Designing a minibinder for HycI

The target is the hydrogenase maturation peptidase HycI from an unclassified Candidatus Omnitrophota bacterium.

Target sequence: MNDGLKDDIRNKLKGIVAVIGVGNIMRGDDGCGPKLIESLKKKRPKANLFDCGTVPENYIFPILTTSCDTVILVDAADFGMKPGSVKVFSLNEVSGAGISTHNFSLRLFTDLLMTGKDNLNIFVVSIQPKTVRLGESLSEEVRSSLDALTDIFAESLA

Starting binder: MIELDFDDDVSPEDQAAFYAFLDSLARKGQTFSGLSREEREYLRRKFGMPLTDELVDAVIRSR

A model of the two together, with the target as the first chain:
């Protein structure tokens, strides 16, 4: 994890932050979002934390009823890099590139949040998975990146 | 003020959240019928009522 990524994340944190973990902990590296929320909770950051699992749409209205200016969604996504690579996407980049490893509910999720809030900033932080097989734990590459991200969020949201 | 007839299992908190969402649409000059089909279907499922576009848009205009 390099200083450029840390600065990129820090520069996106405006106002009250919600951090959203999306993915399936039963499927290897696809569990990285929820696992990040689990690790970050232990740091007691100044942010609202949502472990949405595989049903982020169930959390749309819970999020809308909290005060937040910035939503950061963390998931696994195939963006064509080495396993454990981390990339920050703006909402336009996600929509235009078709990057999601999840169904189109991510678009529903983000569209409804943008509709229901004024001046909301939404960013996606994706980790490139090595494998998403049922029953596997996180790969070494993804776990290393997850730990680094946890530290970045904990420092930035202290 | 036009009131929506929510399903019995929709809590007062969820009803209030939906009205706040409609207030956001109104502030932005948007309509329920202007949302995507997927968004409208989600909202109808979550709030358990036959939310016709006309009824919801009338509610928005009344706010």
């Amino acid at each position: 994890m390099n200083d450029g990524l840390k600065d990129d994340i820090r520069n996106k944190l405006k106002g009250i932050v919600a951090v959203i973990g999306v993915g399936n902990i039963m499927r290897g590296d696809d569990g990285c979002g929820p696992k990040l929320i689990e690790s970050l909770k232990k740091k007691r950051p100044k942010a609202n934390l949502f472990d949405c699992g595989t049903v982020p749409e169930n959390y749309i209205f819970p999020i809308l009823t909290t005060s937040c200016d910035t939503v950061i969604l963390v998931d696994a996504a195939d963006f064509g890099m080495k396993p454990g690579s981390v990339k920050v996407f703006s909402l336009n980049e996600v929509s235009g590139a078709g990057i999601s490893t999840h169904n189109f509910s991510l678009r529903l999720f983000t569209d409804l949040l943008m509709t229901g809030k004024d001046n909301l900033n939404i960013f996606v932080v994706s980790i490139q998975p090595k494998t998403v097989r049922l029953g596997e734990s996180l790969s070494e590459e993804v776990r290393s990146s997850l730990d680094a991200l946890t530290d970045i969020f904990a420092e930035s949201l202290a | 003020m036009i009131e929506l007839d929510f399903d019995d299992d929709v809590s007062p908190e969820d009803q209030a959240a939906f009205y706040a969402f409609l207030d956001s649409l109104a502030r932005k000059g948007q309509t329920f019928s202007g949302l995507s089909r997927e968004e409208r279907e989600y909202l109808r499922r979550k709030f358990g009522m036959p939310l016709t576009d006309e009824l919801v848009d009338a509610v928005i205009r009344s706010r």

All structures and binding effects described here come from computer prediction, not from experiments.

1. What does Tyr42His do to the starting binder? Tyr42, in its second helix, hydrogen-bonds to the backbone of target Glu57 and rests against Ile60, Phe61, Leu108 and Leu112. The variant ranks far lower and cannot be placed reliably on the target. The smaller, more polar histidine probably covers this hydrophobic patch too poorly for this design.

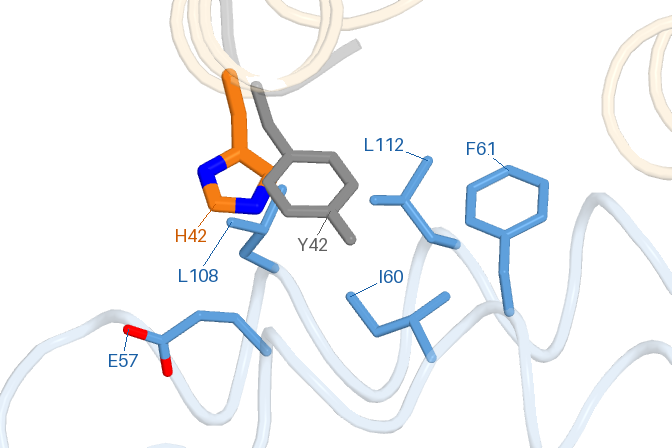
Tyr42His overlaid on the earlier pose near target Glu57, Ile60, Phe61, Leu108 and Leu112, with the old side chain gray, the new one orange and target residues blue. Here and below, any dashes link polar atoms that lie close in one sampled model; the text goes by what most predictions agree on, which may be fewer bonds.

2. How do Lys28Ser and Glu38Ile fare together? Lys28, in the binder's first helix, hydrogen-bonds to the backbone of target Met114, Thr115 and Lys117, while Glu38, in the second, lies against target Leu108. Predicted binding is greatly reduced, and no dependable complex emerges. Serine is probably too short to make lysine's bonds, but either replacement could be responsible.

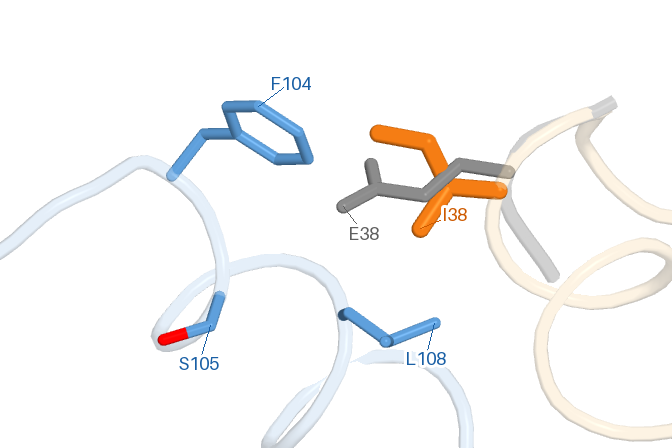
Glu38Ile overlaid on the earlier pose, beside target Phe104, Ser105 and Leu108.

3. What follows from Phe18Val? Phe18, in the binder's first helix, only grazes target Phe61. The variant ranks much lower, with no trustworthy placement. So faint a contact hardly explains this; the large ring may support the binder's own fold.

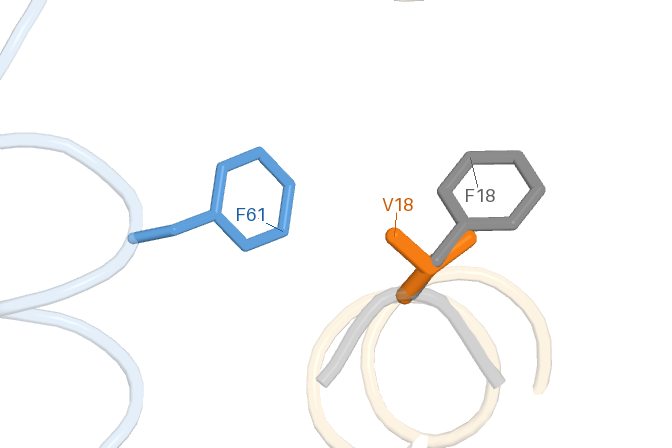
Phe18Val and target Phe61.

4. What is the effect of Gln30Glu? Gln30 sits in a binder loop and brushes target Thr115. The replacement is predicted to impair binding severely, leaving the docking uncertain. The contacts offer no explanation, though added negative charge may be unwelcome near a stretch of target that includes Asp111 and Asp118.

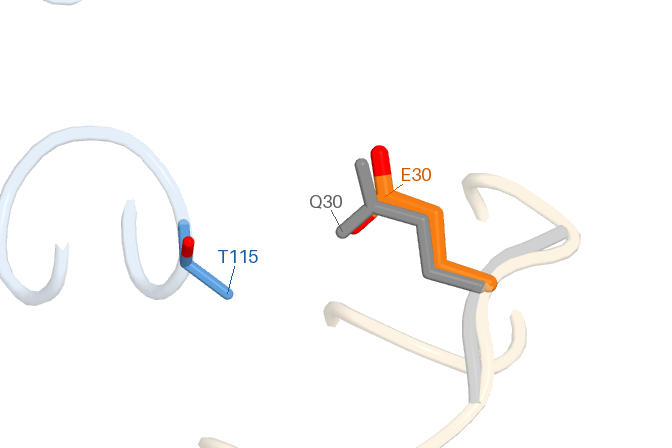
Gln30Glu overlaid on the earlier pose, beside target Thr115.

5. How does Lys28Leu compare with the incumbent, still the starting binder? Lys28 reaches the target backbone at Met114, Thr115 and Lys117, where a helix ends. Predicted binding drops sharply, and the model finds no convincing arrangement. Helix ends expose carbonyl oxygens that suit lysine's positive amino group, and leucine's side chain cannot hydrogen-bond to them, which likely explains the loss.

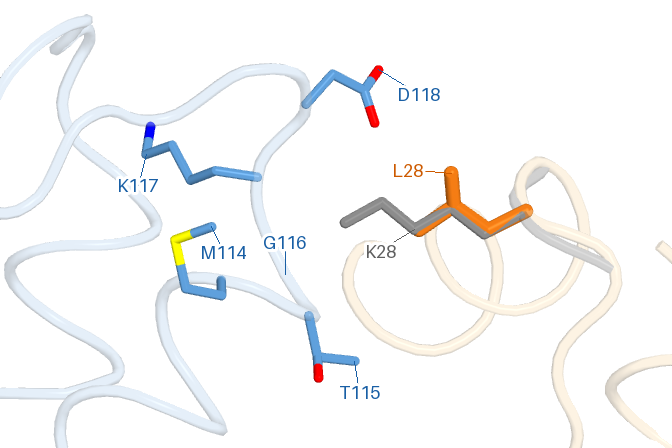
Lys28Leu overlaid on the earlier pose, beside target residues Met114 to Asp118.

6. What happens with Glu39Ala? Glu39, in the binder's second helix, touches target Leu108 and Leu112 and lies close to the similarly charged Asp111. This variant ranks higher and becomes the incumbent. Ala39 keeps the Leu112 contact, and the gain plausibly comes from removing charge repulsion and putting a nonpolar group beside leucine.

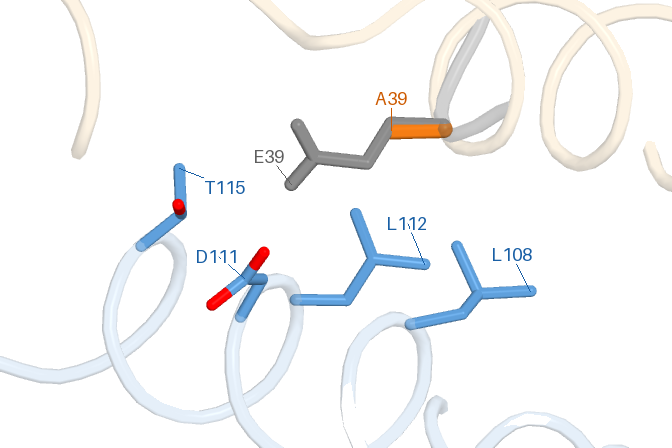
Glu39Ala with target Leu108, Asp111, Leu112 and Thr115.

7. What comes of Lys46Gln? Lys46, in the binder's second helix, leans on target Phe61. Predicted binding is essentially unchanged, so the incumbent stays. Gln46 makes no lasting contact with the target, suggesting that lysine's contact contributes little.

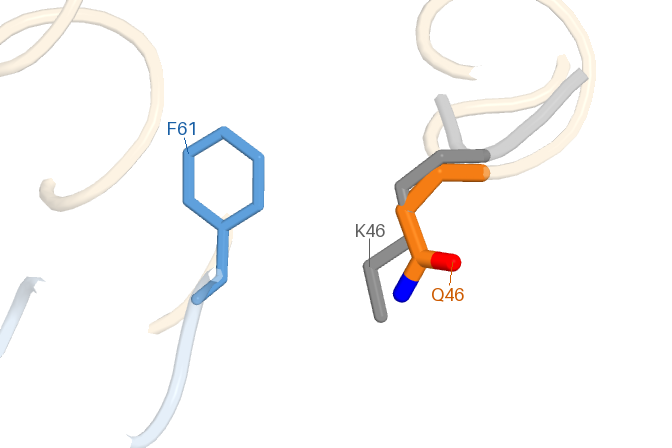
Lys46Gln and target Phe61.

8. How does the binder respond to Tyr42Asp with Phe47Tyr? Tyr42 spans target Glu57 and the hydrophobic patch, and Phe47, on the same binder helix, meets target Phe61. The pair ranks far lower and yields no reliable complex. Aspartate would bring negative charge next to Glu57 and strip away ring contacts, a likely cost, although the new hydroxyl at position 47 may also matter.

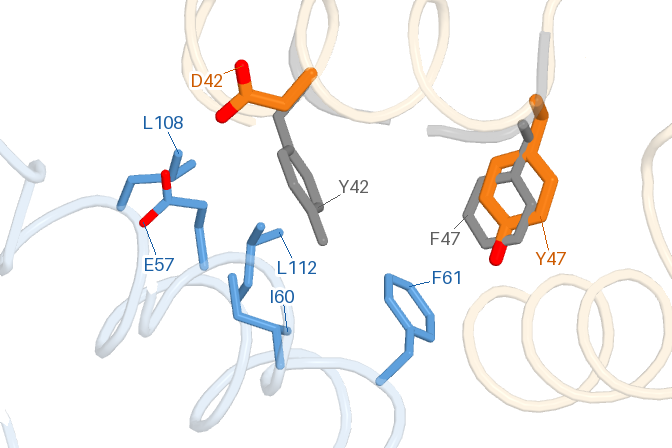
Tyr42Asp and Phe47Tyr overlaid on the earlier pose, near target Glu57, Ile60, Phe61, Leu108 and Leu112.

9. What do Ser24Asn and Tyr42His do in combination? Ser24, in the binder's first helix, touches target Gly116 and hydrogen-bonds to its backbone; Tyr42 bonds to Glu57 and covers the patch. Predicted binding is reduced. Asn24 still touches Gly116 but bonds to the Thr115 backbone, and binder Phe18 settles against Phe61. His42 retains contact with Glu57, Leu108 and Leu112 while losing the hydrogen bond, Ile60 and Phe61. Those losses may contribute, but the replacements cannot be judged separately.

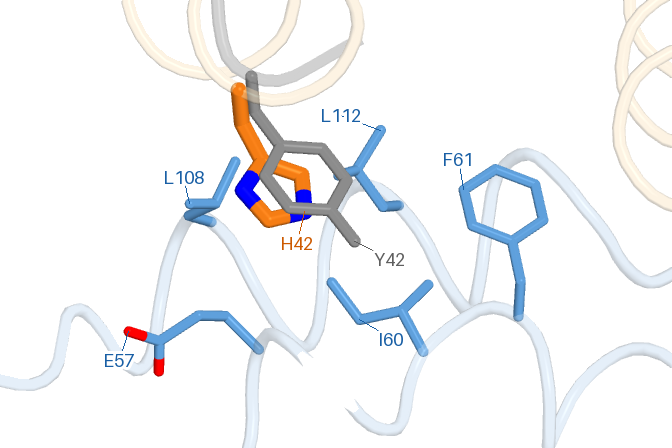
Tyr42His with target Glu57, Ile60, Phe61, Leu108 and Leu112.

10. And Ser24Asn with Lys46Gln? In the incumbent, Ser24 bonds to target Gly116 and Lys46 touches target Phe61. The combination ranks lower. Asn24 again shifts its bond to Thr115, and Gln46 loses hold of the target. Since Lys46Gln alone made little difference, suspicion falls on asparagine in this background, or on the pairing.

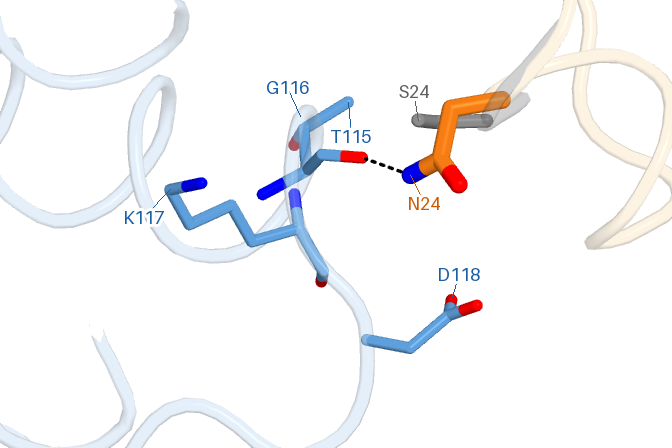
Ser24Asn with target Thr115, Gly116, Lys117 and Asp118.

11. What does Leu25Met bring? Leu25, in the binder's first helix, rests against target Thr115. The replacement is predicted to improve binding and joins Ala39 in the new incumbent. Met25 touches the same residue, so the contacts alone do not explain the gain. Its flexible, unbranched side chain may fit the threonine more snugly.

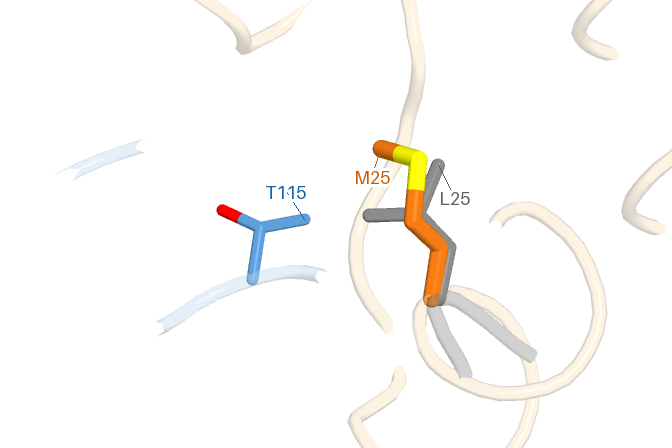
Leu25Met and target Thr115.

12. Where does Met25Gln lead? The binder's Met25 now supplies the contact with target Thr115. Glutamine ranks lower, and methionine stays. Gln25 still reaches Thr115 and is similar in length, so the position seems to prefer a nonpolar side chain to an amide that is costly to bury.

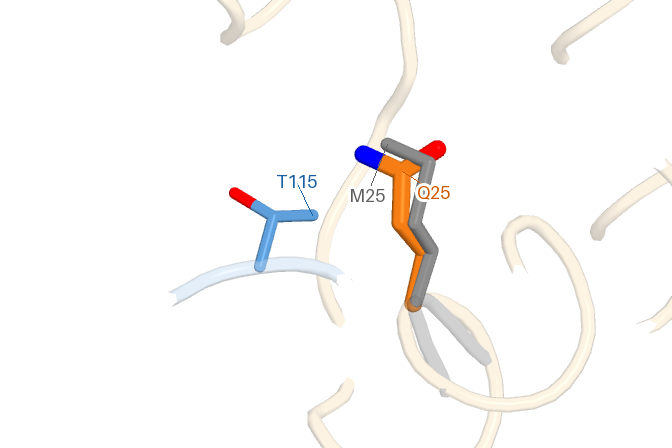
Met25Gln and target Thr115.

13. How do Ser24Asn and Pro50Gly perform? In this incumbent, Ser24 touches target Gly116 and bonds to the Thr115 backbone, while Pro50, in a binder loop, has no persistent target contact. Predicted binding is improved, and both replacements are carried forward. Asn24 keeps serine's contacts, Gly50 stays clear of the target, and binder Lys28 gains a salt bridge to target Asp118. A looser loop or a subtle shift at position 24 might allow that bridge, but neither replacement can be credited alone.

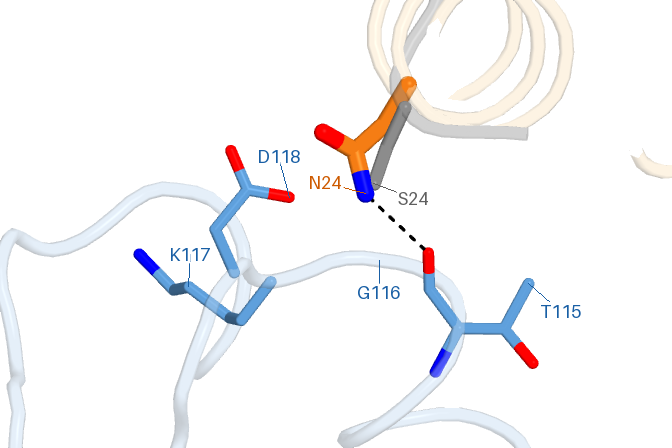
Ser24Asn beside target residues Thr115 to Asp118.

14. What results from Lys28Phe? The binder's Lys28 now combines its backbone bonds to target Met114, Thr115 and Lys117 with the salt bridge to Asp118. The variant ranks far lower. Phe28 merely lies against Asp118, with the hydrogen bonds and bridge gone. As with leucine, hydrophobic bulk appears to be no substitute for a charged hydrogen-bond donor.

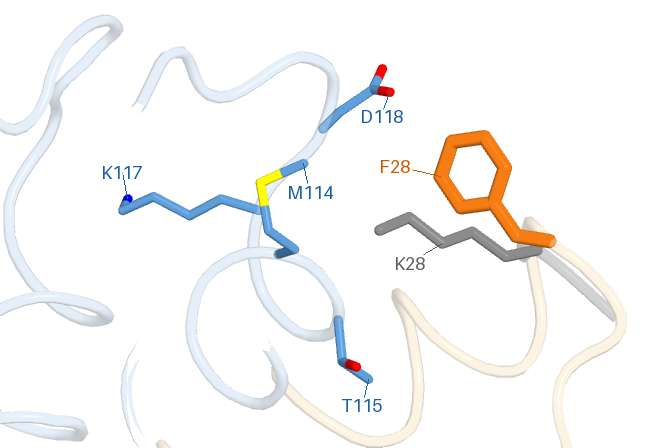
Lys28Phe with target Met114, Thr115, Lys117 and Asp118.

15. What does Tyr42His do in the current incumbent? Here Tyr42 bonds to the backbone of target Glu57 and touches Ile60, Leu108 and Leu112. Predicted binding is about the same, and tyrosine is retained. His42 touches only Glu57 and Leu108, while binder Leu43 picks up Leu112. The contrast with round 1 suggests that the intervening replacements have made the design less dependent on tyrosine.

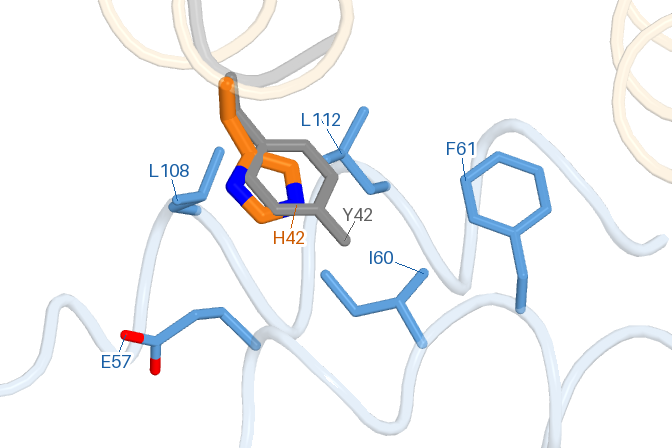
Tyr42His among target Glu57, Ile60, Phe61, Leu108 and Leu112.

16. How does Met1Pro fare? Met1 begins the binder chain and has no regular contact with the target. The variant ranks level with the incumbent and is not adopted. Pro1 makes no such contact either, as fits a position away from the interface.

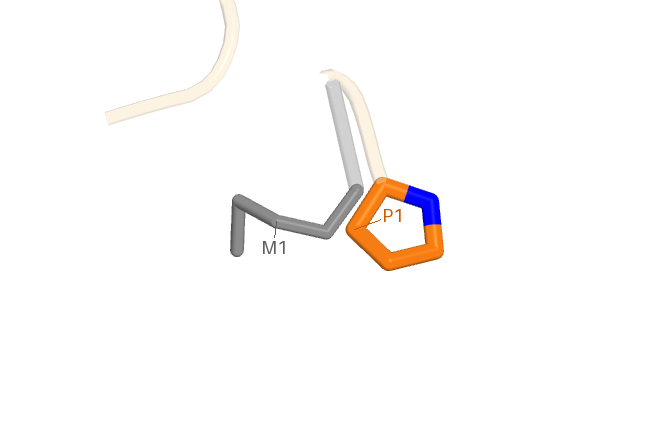
Met1Pro, with no target residue near enough to draw.

17. What is the effect of Leu43Phe? Leu43, in the binder's second helix, sits against target Phe61. The replacement is predicted to impair binding greatly. Phe43 touches both Phe61 and Leu112, so the added contact does not account for the result. The rigid ring may crowd its neighbors in a space better suited to leucine.

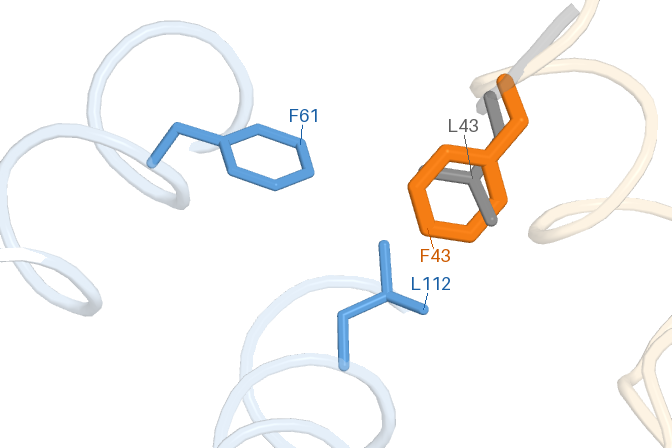
Leu43Phe with target Phe61 and Leu112.

18. What happens when Met1Pro accompanies Tyr42His? The binder's Met1 lies away from the target, and Tyr42 engages target Glu57, Ile60, Leu108 and Leu112. Predicted binding is effectively unchanged, and the incumbent stands. Pro1 remains apart from the target, while His42 touches Glu57, Leu108 and Leu112 without the hydrogen bond. This agrees with each replacement's separate result in this background.

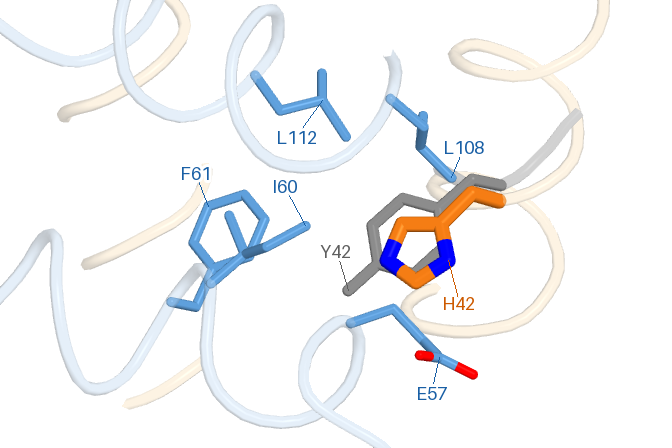
Tyr42His near target Glu57, Ile60, Phe61, Leu108 and Leu112.

19. What does Ala17Val do? Ala17, in the binder's first helix, makes only glancing contact with target Phe61 and Thr65. The variant ranks lower and is set aside. Val17 presses more fully against both, but its branched side chain favors helices less than alanine does and may crowd this edge.

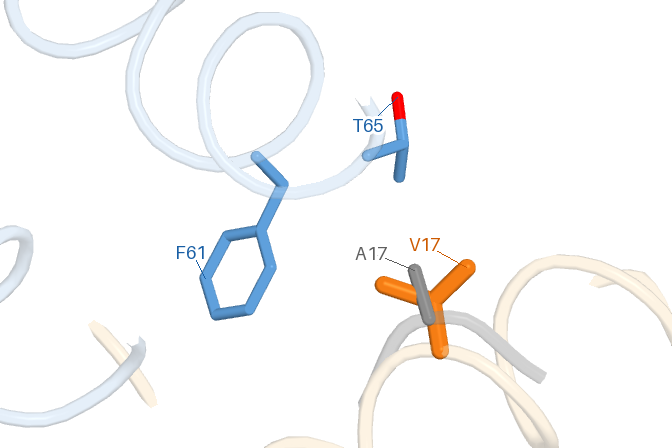
Ala17Val with target Phe61 and Thr65.

The best design overall is the incumbent from round 13, carrying Ser24Asn, Leu25Met, Glu39Ala and Pro50Gly. It ranks far higher than the starting binder, and its interface is predicted with confidence.

Final binder: MIELDFDDDVSPEDQAAFYAFLDNMARKGQTFSGLSREAREYLRRKFGMGLTDELVDAVIRSR

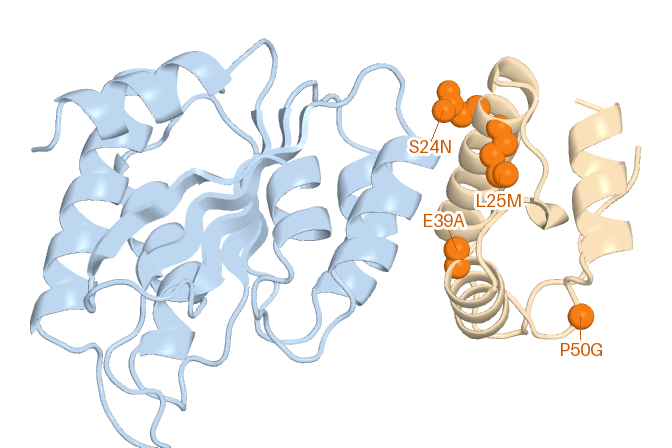
The final complex, with the target pale blue, the binder pale orange and side chains that differ from the start as orange spheres.

The predictions favor a binder that covers the target's hydrophobic helical surface. Binder Phe21 spans target Phe61, Leu64, Leu112, Thr115 and Gly116, although it is never varied here. Binder Phe18, Leu43 and Phe47 gather around Phe61, and Tyr42 covers Ile60, Leu108 and Leu112 while bonding to Glu57. Tyrosine is the safer choice at 42, since histidine matches it only in the improved design. Methionine is favored at 25, against Thr115, and small, uncharged alanine at 39, near Asp111.

Beside that surface, the predictions favor polar anchors. Binder Lys28 has the clearest support, bonding to the backbone at the target's helix end and pairing with Asp118. Binder Arg27 also pairs with Asp118, Asn24 bonds to Thr115, and Glu38 to Ser105, though their individual worth is not established. Binder positions 1 and 46 appear tolerant.

For predicted binding, the things to avoid in the binder are negative charge at 30 or 39 and probably 42, a hydrophobic residue at 28, a polar amide at 25, a smaller side chain at 18, and extra bulk at 17 or 43, even where it adds contact.